The target was a bacterial single-stranded DNA-binding protein.

Target sequence: MVNSVILVGRAGRDPEMRYFESGRVKTTFSLAVNRPTKEKETDWFDIEIWGRQAEIAGEYVRKGSLIGVEGRLDFNRWTDDGGNKNVKPIVHAQNLRLLGSKRDNAGESFDSDFR

Starting binder sequence: PSPAEQDAQLIMRVYDAFDAELERDPGASEAALMAILERLLREAGYTSRRRIRRIRRMMRRIARKMIARQ

Structure prediction before any mutation:
């Protein structure tokens, strides 16, 4: 059985970190992936990651960060107050690749003022 | 690997070293953890002051969070 997703894109907003009573850490963010079409459409993926990579992502990822994601496609499912069944795709990241950008450095960067 | 990938690999190694140190010594100080970072940066041959300062800032925040949840 295979469930594998590989995405490269830019974070659409700063990540949200949550700490749970179990001691588990989760980081979530949206990832914009451009389609290679004439319309230049963007697909948006909701990314969820847990554990040490969640903590690193929460500190590293900012709006505009170039991020590679390897993981699996999951589905959150629920029934709302009207009895409607809902499904939301979530990419459960198993690995992040922090591909870096000059923007990450510039966004921090009274340090670069001394170069 | 790109400089960003190199930094990510180092950051993950430092995180694991912090976690291991806090398992051995739950009372370890921020200074003790940051000394581990400095050793790993030196061993990996980092020389860029900009990259080092960014990694220090990030790992200090992470170290403080790790200590706080002891």
């Amino acid at each position: 059985m295979v469930n594998s997703v590989i995405l490269v894109g830019r974070a659409g907003r700063d990540p949200e970190m949550r700490y749970f009573e179990s001691g588990r850490v989760k980081t979530t963010f949206s990832l914009a992936v451009n389609r290679p079409t004439k319309e230049k459409e963007t697909d948006w993926f909701d990314i969820e990651i847990w554990g040490r990579q969640a903590e690193i992502a929460g500190e590293y990822v900012r709006k505009g960060s170039l991020i590679g994601v390897e993981g699996r496609l999951d589905f959150n499912r629920w029934t709302d107050d009207g009895g409607n069944k809902n499904v939301k795709p979530i990419v459960h990241a198993q690995n992040l690749r922090l591909l870096g950008s000059k923007r990450d450095n510039a966004g921090e960067s009274f340090d670069s003022d001394f170069r | 690997p790109s400089p960003a990938e190199q930094d990510a690999q180092l950051i993950m190694r430092v995180y694991d070293a912090f976690d291991a140190e806090l398992e051995r010594d739950p009372g370890a100080s921020e200074a003790a953890l940051m000394a581990i970072l400095e050793r790993l940066l030196r061993e990996a041959g980092y020389t860029s002051r900009r990259r080092i300062r960014r990694i220090r800032r990030m790992m200090r925040r992470i170290a403080r969070k790790m200590i706080a949840r002891q």

All structures and changes in binding described here came from computation, not from measurement.

## Variant 1: position 15

The first substitution, Y to Q at position 15 in the binder's first helix, was predicted to be deleterious. It replaced an aromatic ring with a smaller, polar amide. Neither the starting design nor the variant could be placed reliably on the target, so no particular contact accounted for the result.

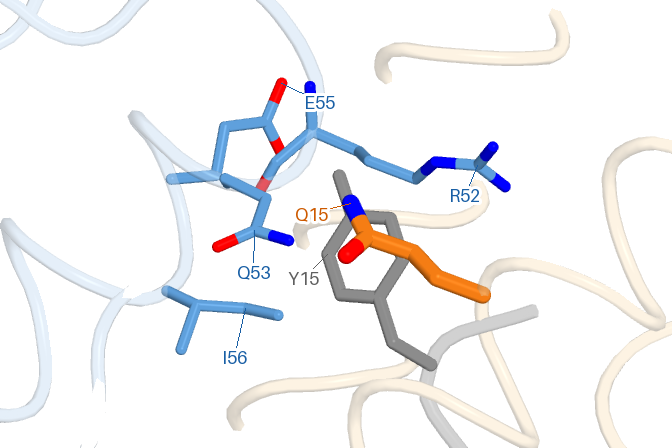
Y to Q at binder position 15, with the old side chain in gray, the new one in orange and target residues R52, Q53, E55 and I56 in blue. In every panel, a dashed line is a polar contact in that particular model; only those that persist from model to model count as bonds in the text.

## Variant 2: positions 8 and 69

Changing A to L at position 8 in the first helix and R to T at position 69 in the third was predicted to destabilize the complex relative to the starting design. One substitution added bulk and the other removed a positive charge. With both made at once and the binding mode uncertain, neither could be singled out.

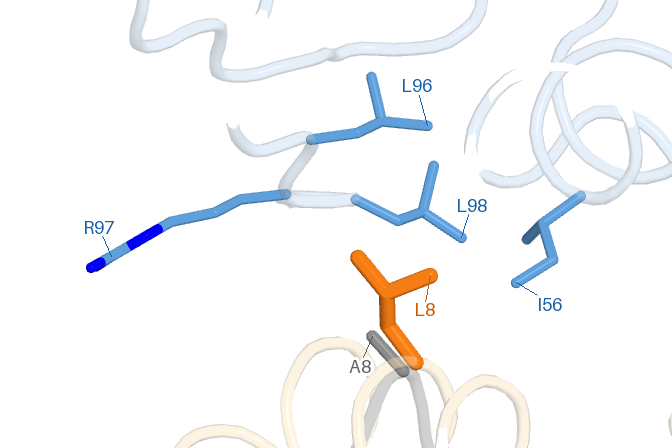
A to L at binder position 8, with target residues I56, L96, R97 and L98.

## Variant 3: positions 11 and 12

This variant paired I to W at position 11 with M to Q at position 12, and the pair was predicted to be deleterious. The first helix gained a large ring while the neighboring side chain became polar. No dependable pose emerged to show which mattered, and both were dropped.

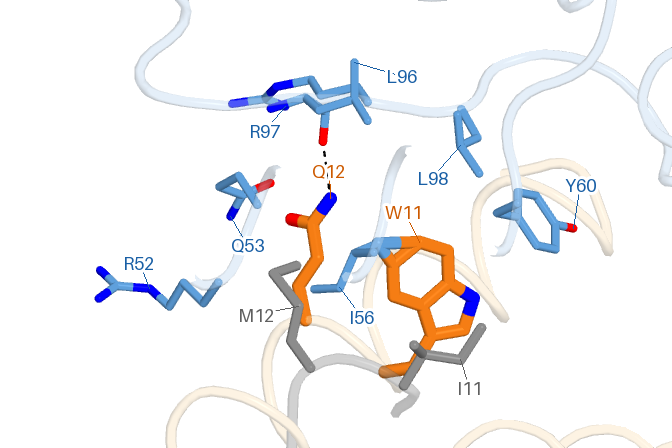
I to W at binder position 11 and M to Q at position 12, with target residues including R52, Q53, I56 and Y60.

## Variant 4: position 49

In the third helix, R to K at position 49 was predicted to be neutral. The side chain stayed long and positively charged, and the binder's placement stayed unresolved. The starting design remained the best design so far.

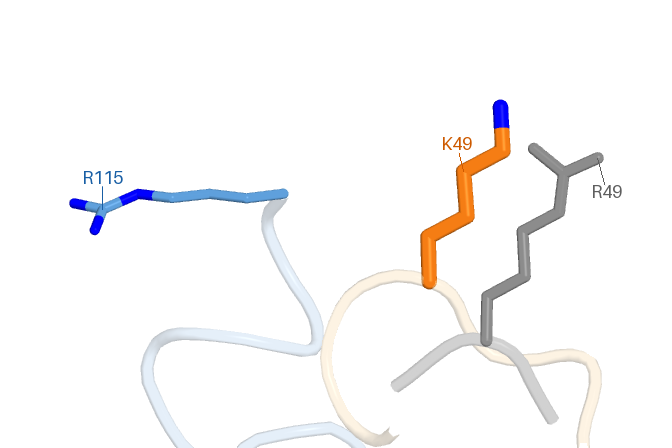
R to K at binder position 49, with target residue R115.

## Variant 5: positions 16 and 53

Together, D to L at position 16 and R to F at position 53 were predicted to destabilize the complex. Each exchanged a charged side chain for a hydrophobic one, in the first and third helices respectively. The extra nonpolar surface did not settle the binder onto a site, and the separate effects of the two substitutions were unknown.

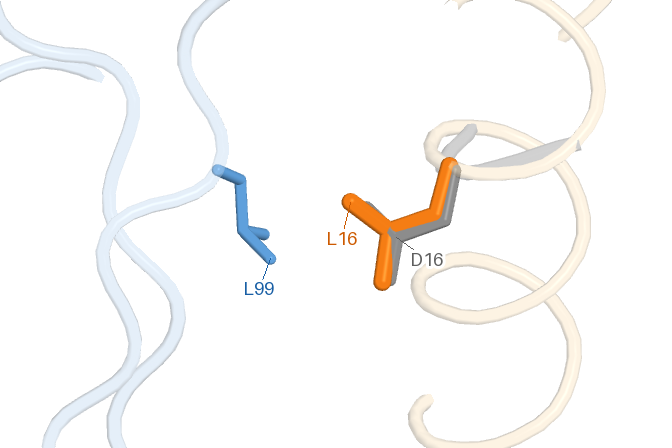
D to L at binder position 16, with target residue L99 and the old binder overlaid on the new pose.

## Variant 6: position 16

Made alone on the starting design, D to E at position 16 was predicted to be deleterious. Glutamate kept the negative charge and added only one methylene group. There were no trustworthy contacts to explain why so conservative a change fared worse.

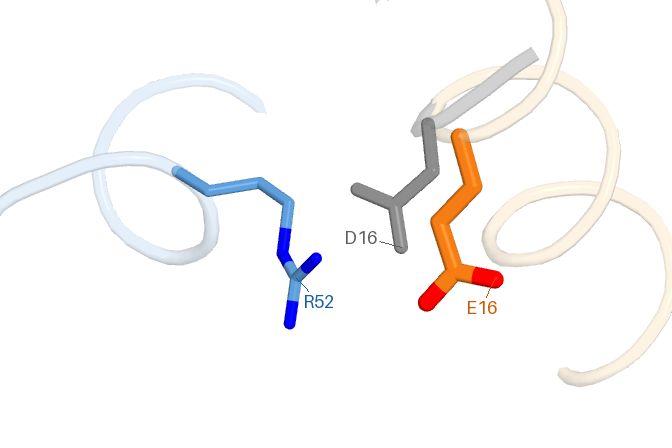
D to E at binder position 16, with target residue R52.

## Variant 7: position 5

Near the beginning of the first helix, E to W at position 5 gave a complex predicted to be less stable. A flexible acid became a bulky aromatic residue, but the binding mode was still too uncertain to suggest a cause. The binder kept E5.

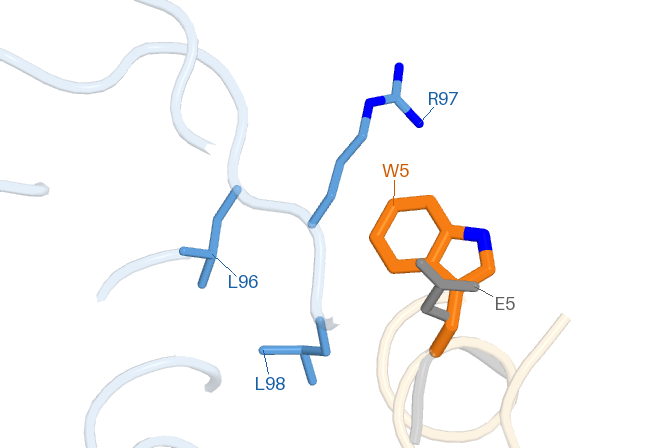
E to W at binder position 5, with target residues L96, R97 and L98 and the old binder overlaid on the new pose.

## Variant 8: position 49

The charge reversal R to E at position 49 was predicted to leave binding about the same, again without a well-defined pose. Taken with the earlier lysine variant, this suggested that the charge here mattered little, at least in the starting design. The substitution was not carried forward.

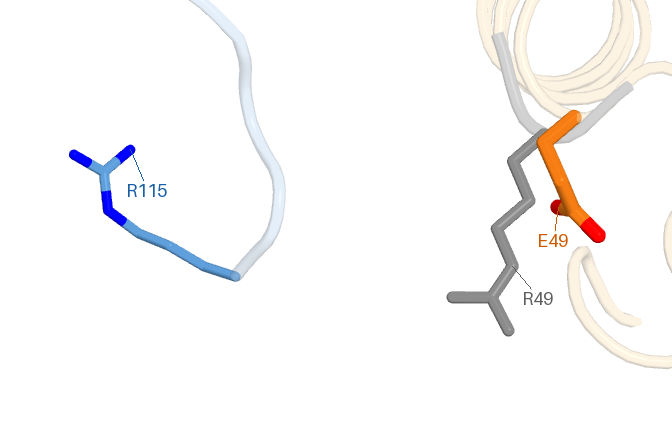
R to E at binder position 49, with target residue R115.

## Variant 9: position 15

Substituting Y to T at position 15 was predicted to destabilize the complex. Like glutamine before it, threonine put a smaller polar group where the ring had been. The two results hinted that the ring was useful, although no reliable structure showed how.

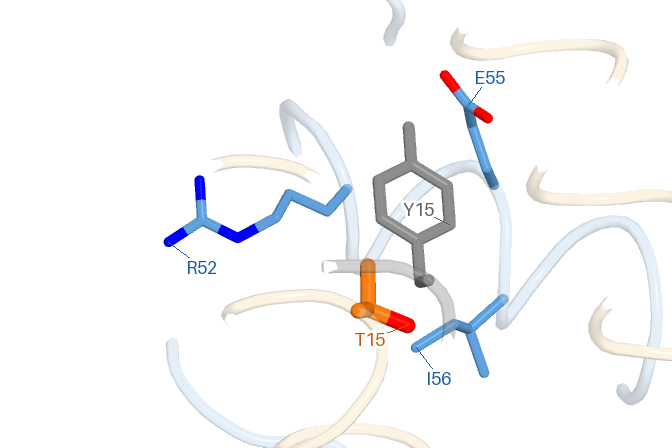
Y to T at binder position 15, with target residues R52, E55 and I56.

## Variant 10: position 16

Next came D to I at position 16, which was predicted to be deleterious. A longer acid and a branched hydrophobic residue had now each done worse than aspartate, for reasons the uncertain poses could not reveal. The starting sequence was still the best design so far.

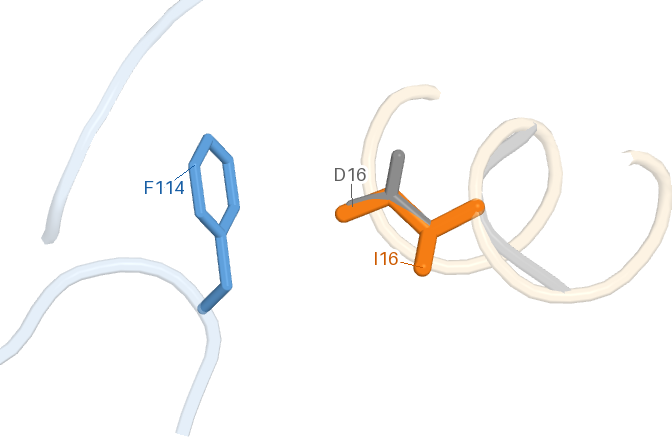
D to I at binder position 16, with target residue F114 and the old binder overlaid on the new pose.

## Variant 11: positions 11 and 65

The combination of I to L at position 11 and K to R at position 65 was predicted to stabilize the complex greatly. Where the starting design had no clear placement, this variant had a defined interface. In the binder's first helix, L11 nestled against I56 and Y60, both in a helical part of the target. In the third helix, R65 lay against target Y19, hydrogen-bonded to it and formed a salt bridge with target E55.

Leucine branches farther from the backbone than isoleucine and generally suits helices better, which may have helped it fit the hydrophobic patch. Arginine ends in a broad, flat group that can lie on an aromatic ring while making polar contacts, something lysine does less readily. Either substitution, or both, could have driven the gain. Both were carried forward in the new best design so far.

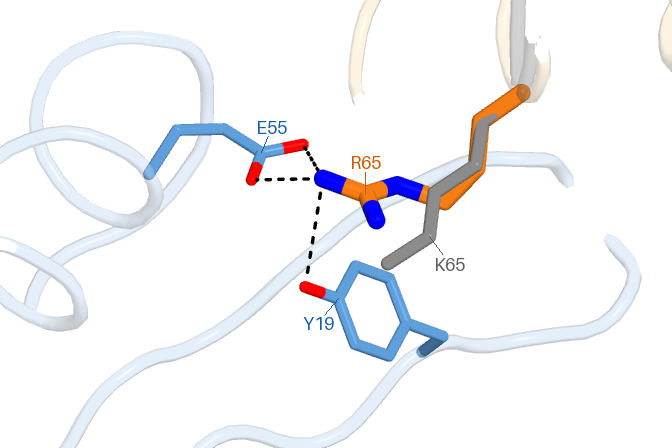
K to R at binder position 65, with target residues Y19 and E55 and the old binder overlaid on the new pose.

## Variant 12: position 54

On this new background, R to A at position 54 in the third helix was predicted to be neutral. Binder R54 had formed a salt bridge with target E59 and a hydrogen bond to its backbone, but it had also sat close to the like charge of target R62. Alanine gave up those interactions and rested against target F114.

The binder also shifted. Its E5 gained a backbone-to-backbone hydrogen bond with target L98, while its M58 and R61 packed against target Y60 and E59, respectively. These contacts and the relief of charge repulsion may have offset the lost salt bridge. With no net advantage predicted for alanine, R54 stayed.

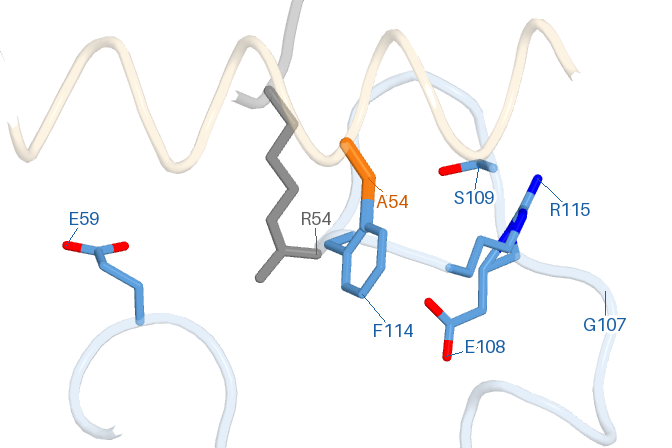
R to A at binder position 54, with target residues including E59, F114 and R115.

## Variant 13: position 61

Farther along the third helix, R to H at position 61 was predicted to be deleterious. Binder R61 had made a salt bridge with target E59, whereas histidine hydrogen-bonded to that residue and packed against it. The pose moved as well, bringing binder M58 against target Y60.

Histidine is shorter than arginine and mostly uncharged at neutral pH, so the new contacts probably failed to make up for the lost attraction to the acid. The best design so far retained R61.

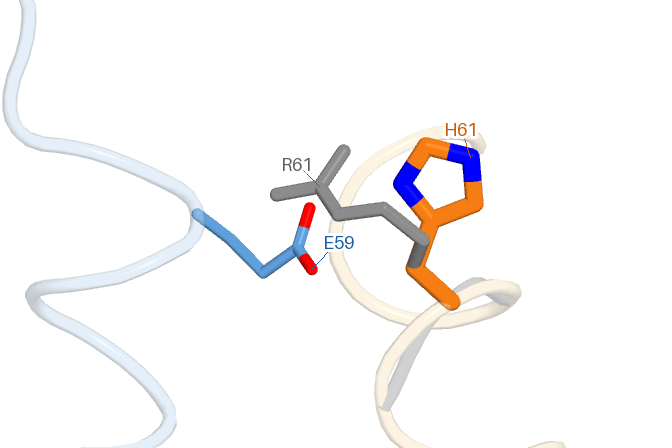
R to H at binder position 61, with target residue E59 and the old binder overlaid on the new pose.

## Variant 14: position 15

With Y to D at position 15, the complex was predicted to be strongly destabilized. Binder Y15 had leaned against target R52, and with aspartate in its place the binder could no longer be positioned with confidence.

An acid might seem a natural partner for arginine, but arginine also offers a long side chain and a flat face to pack against. The likely lesson, consistent with the glutamine and threonine variants, was that this position needed a broad packing surface. The variant was discarded.

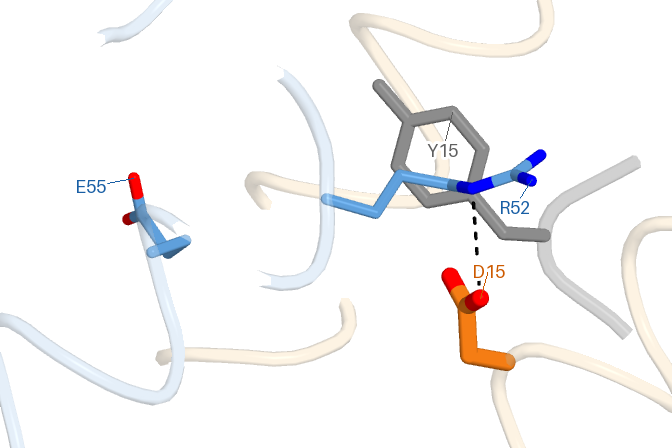
Y to D at binder position 15, with target residues R52 and E55.

## Variant 15: positions 12 and 55

Two substitutions, M to S at position 12 and I to L at position 55, were jointly predicted to be deleterious. In the first helix, M12 had packed across target R52, Q53 and I56. In the shifted pose, serine offered only a hydrogen bond to target R52. Position 55, in the third helix, just grazed target Y60 with either side chain.

The loss of methionine's packing was the more plausible cause, although neither substitution was tested alone. Neither was kept.

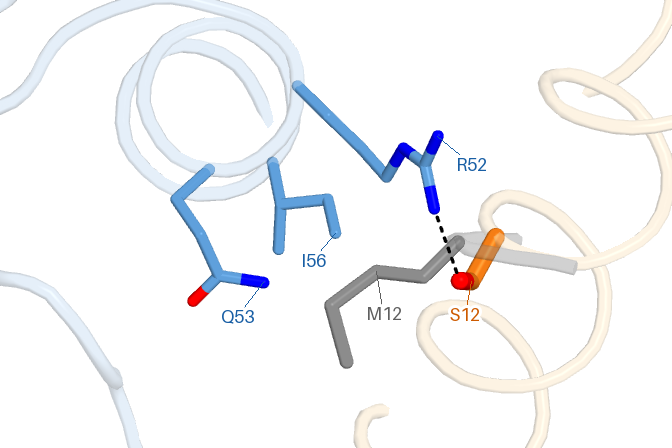
M to S at binder position 12, with target residues R52, Q53 and I56.

## Variant 16: position 15

The substitution Y to F at position 15 was predicted to be beneficial. Tyrosine had packed against target R52 alone, while phenylalanine kept that contact and also reached target E55 and I56. The binder adjusted its pose, and its R54 gained packing against target Y60.

Phenylalanine preserved the ring that glutamine, threonine and aspartate had lacked, and shed only the hydroxyl. Without that polar group to accommodate, the ring could apparently settle more fully onto the target helix. F15 joined L11 and R65 in the best design so far.

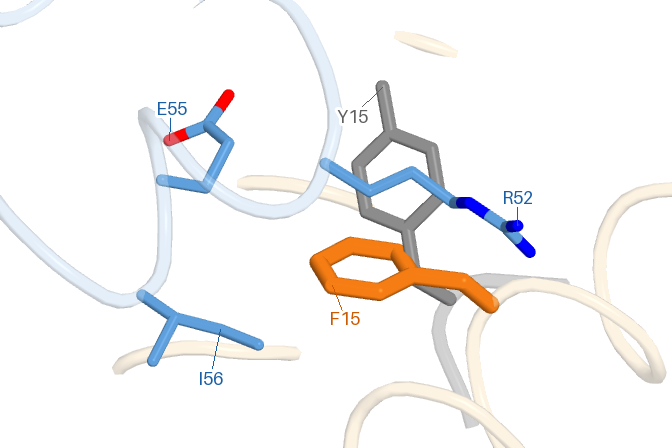
Y to F at binder position 15, with target residues R52, E55 and I56.

## Variant 17: position 19

One turn farther along the first helix, D to E at position 19 was predicted to stabilize the complex. Binder D19 had made no consistent contact with the target, but E19 formed a salt bridge with target R52. The extra methylene probably brought the same negative charge within reach of the arginine, and the substitution was kept. The identical exchange had been unfavorable at position 16 of the starting design, so a longer acid was no general advantage.

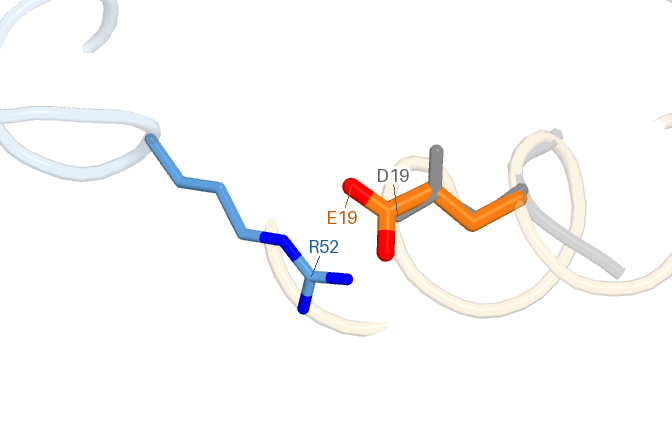
D to E at binder position 19, with target residue R52.

## The resulting design

The best design overall was variant 17, which carried I to L at position 11, Y to F at position 15, D to E at position 19 and K to R at position 65. It was predicted to bind far better than the starting design, and its interface was modelled with confidence.

Final binder sequence: PSPAEQDAQLLMRVFDAFEAELERDPGASEAALMAILERLLREAGYTSRRRIRRIRRMMRRIARRMIARQ

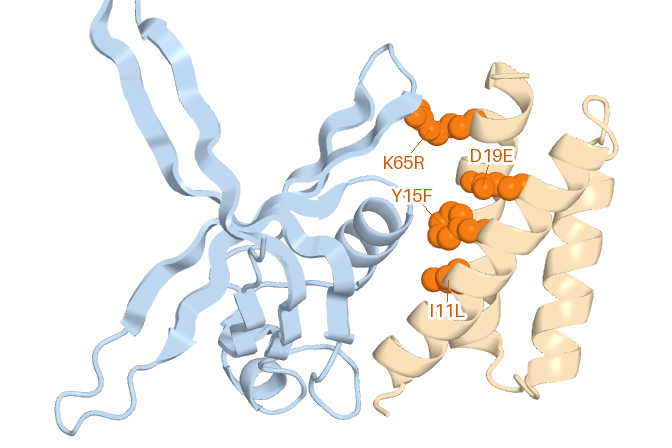
The whole final complex, with the target in pale blue, the binder in pale orange and the side chains that differ from the start as orange spheres.

## What this target wants from a binder

The predictions favored hydrophobic side chains from the binder's first and third helices, gathered on the target's helical stretch from R52 to Y60. In the final model, binder A8, L11, M12, F15 and M58 all met target I56, with L11 also reaching target Y60 and binder I62 resting against target E55. Position 15 did best with an aromatic ring that lacked a hydroxyl. Leucine at 11 and arginine at 65 were favored as a pair, and packing against target Y19 was the contact that R65 retained in the final model.

Complementary charges bordered this core. Binder D16 and E19 paired with target R52, and binder R54 paired with target E59, although alanine had been tolerated there. Toward the ends of the interface, binder S2 and E5 hydrogen-bonded to the backbone of target L98, binder D7 to target Y60, and binder R69 to the backbone of target S22.

The predictions argued against small polar or acidic residues at position 15, histidine at 61, tryptophan at 5 and the replacements tried for D16. Variants that made position 12 polar also fared worse, though each carried a second substitution. Around target R52, the favored arrangement was nonpolar packing from binder positions 12 and 15, with acids at 16 and 19 placed to reach its charge.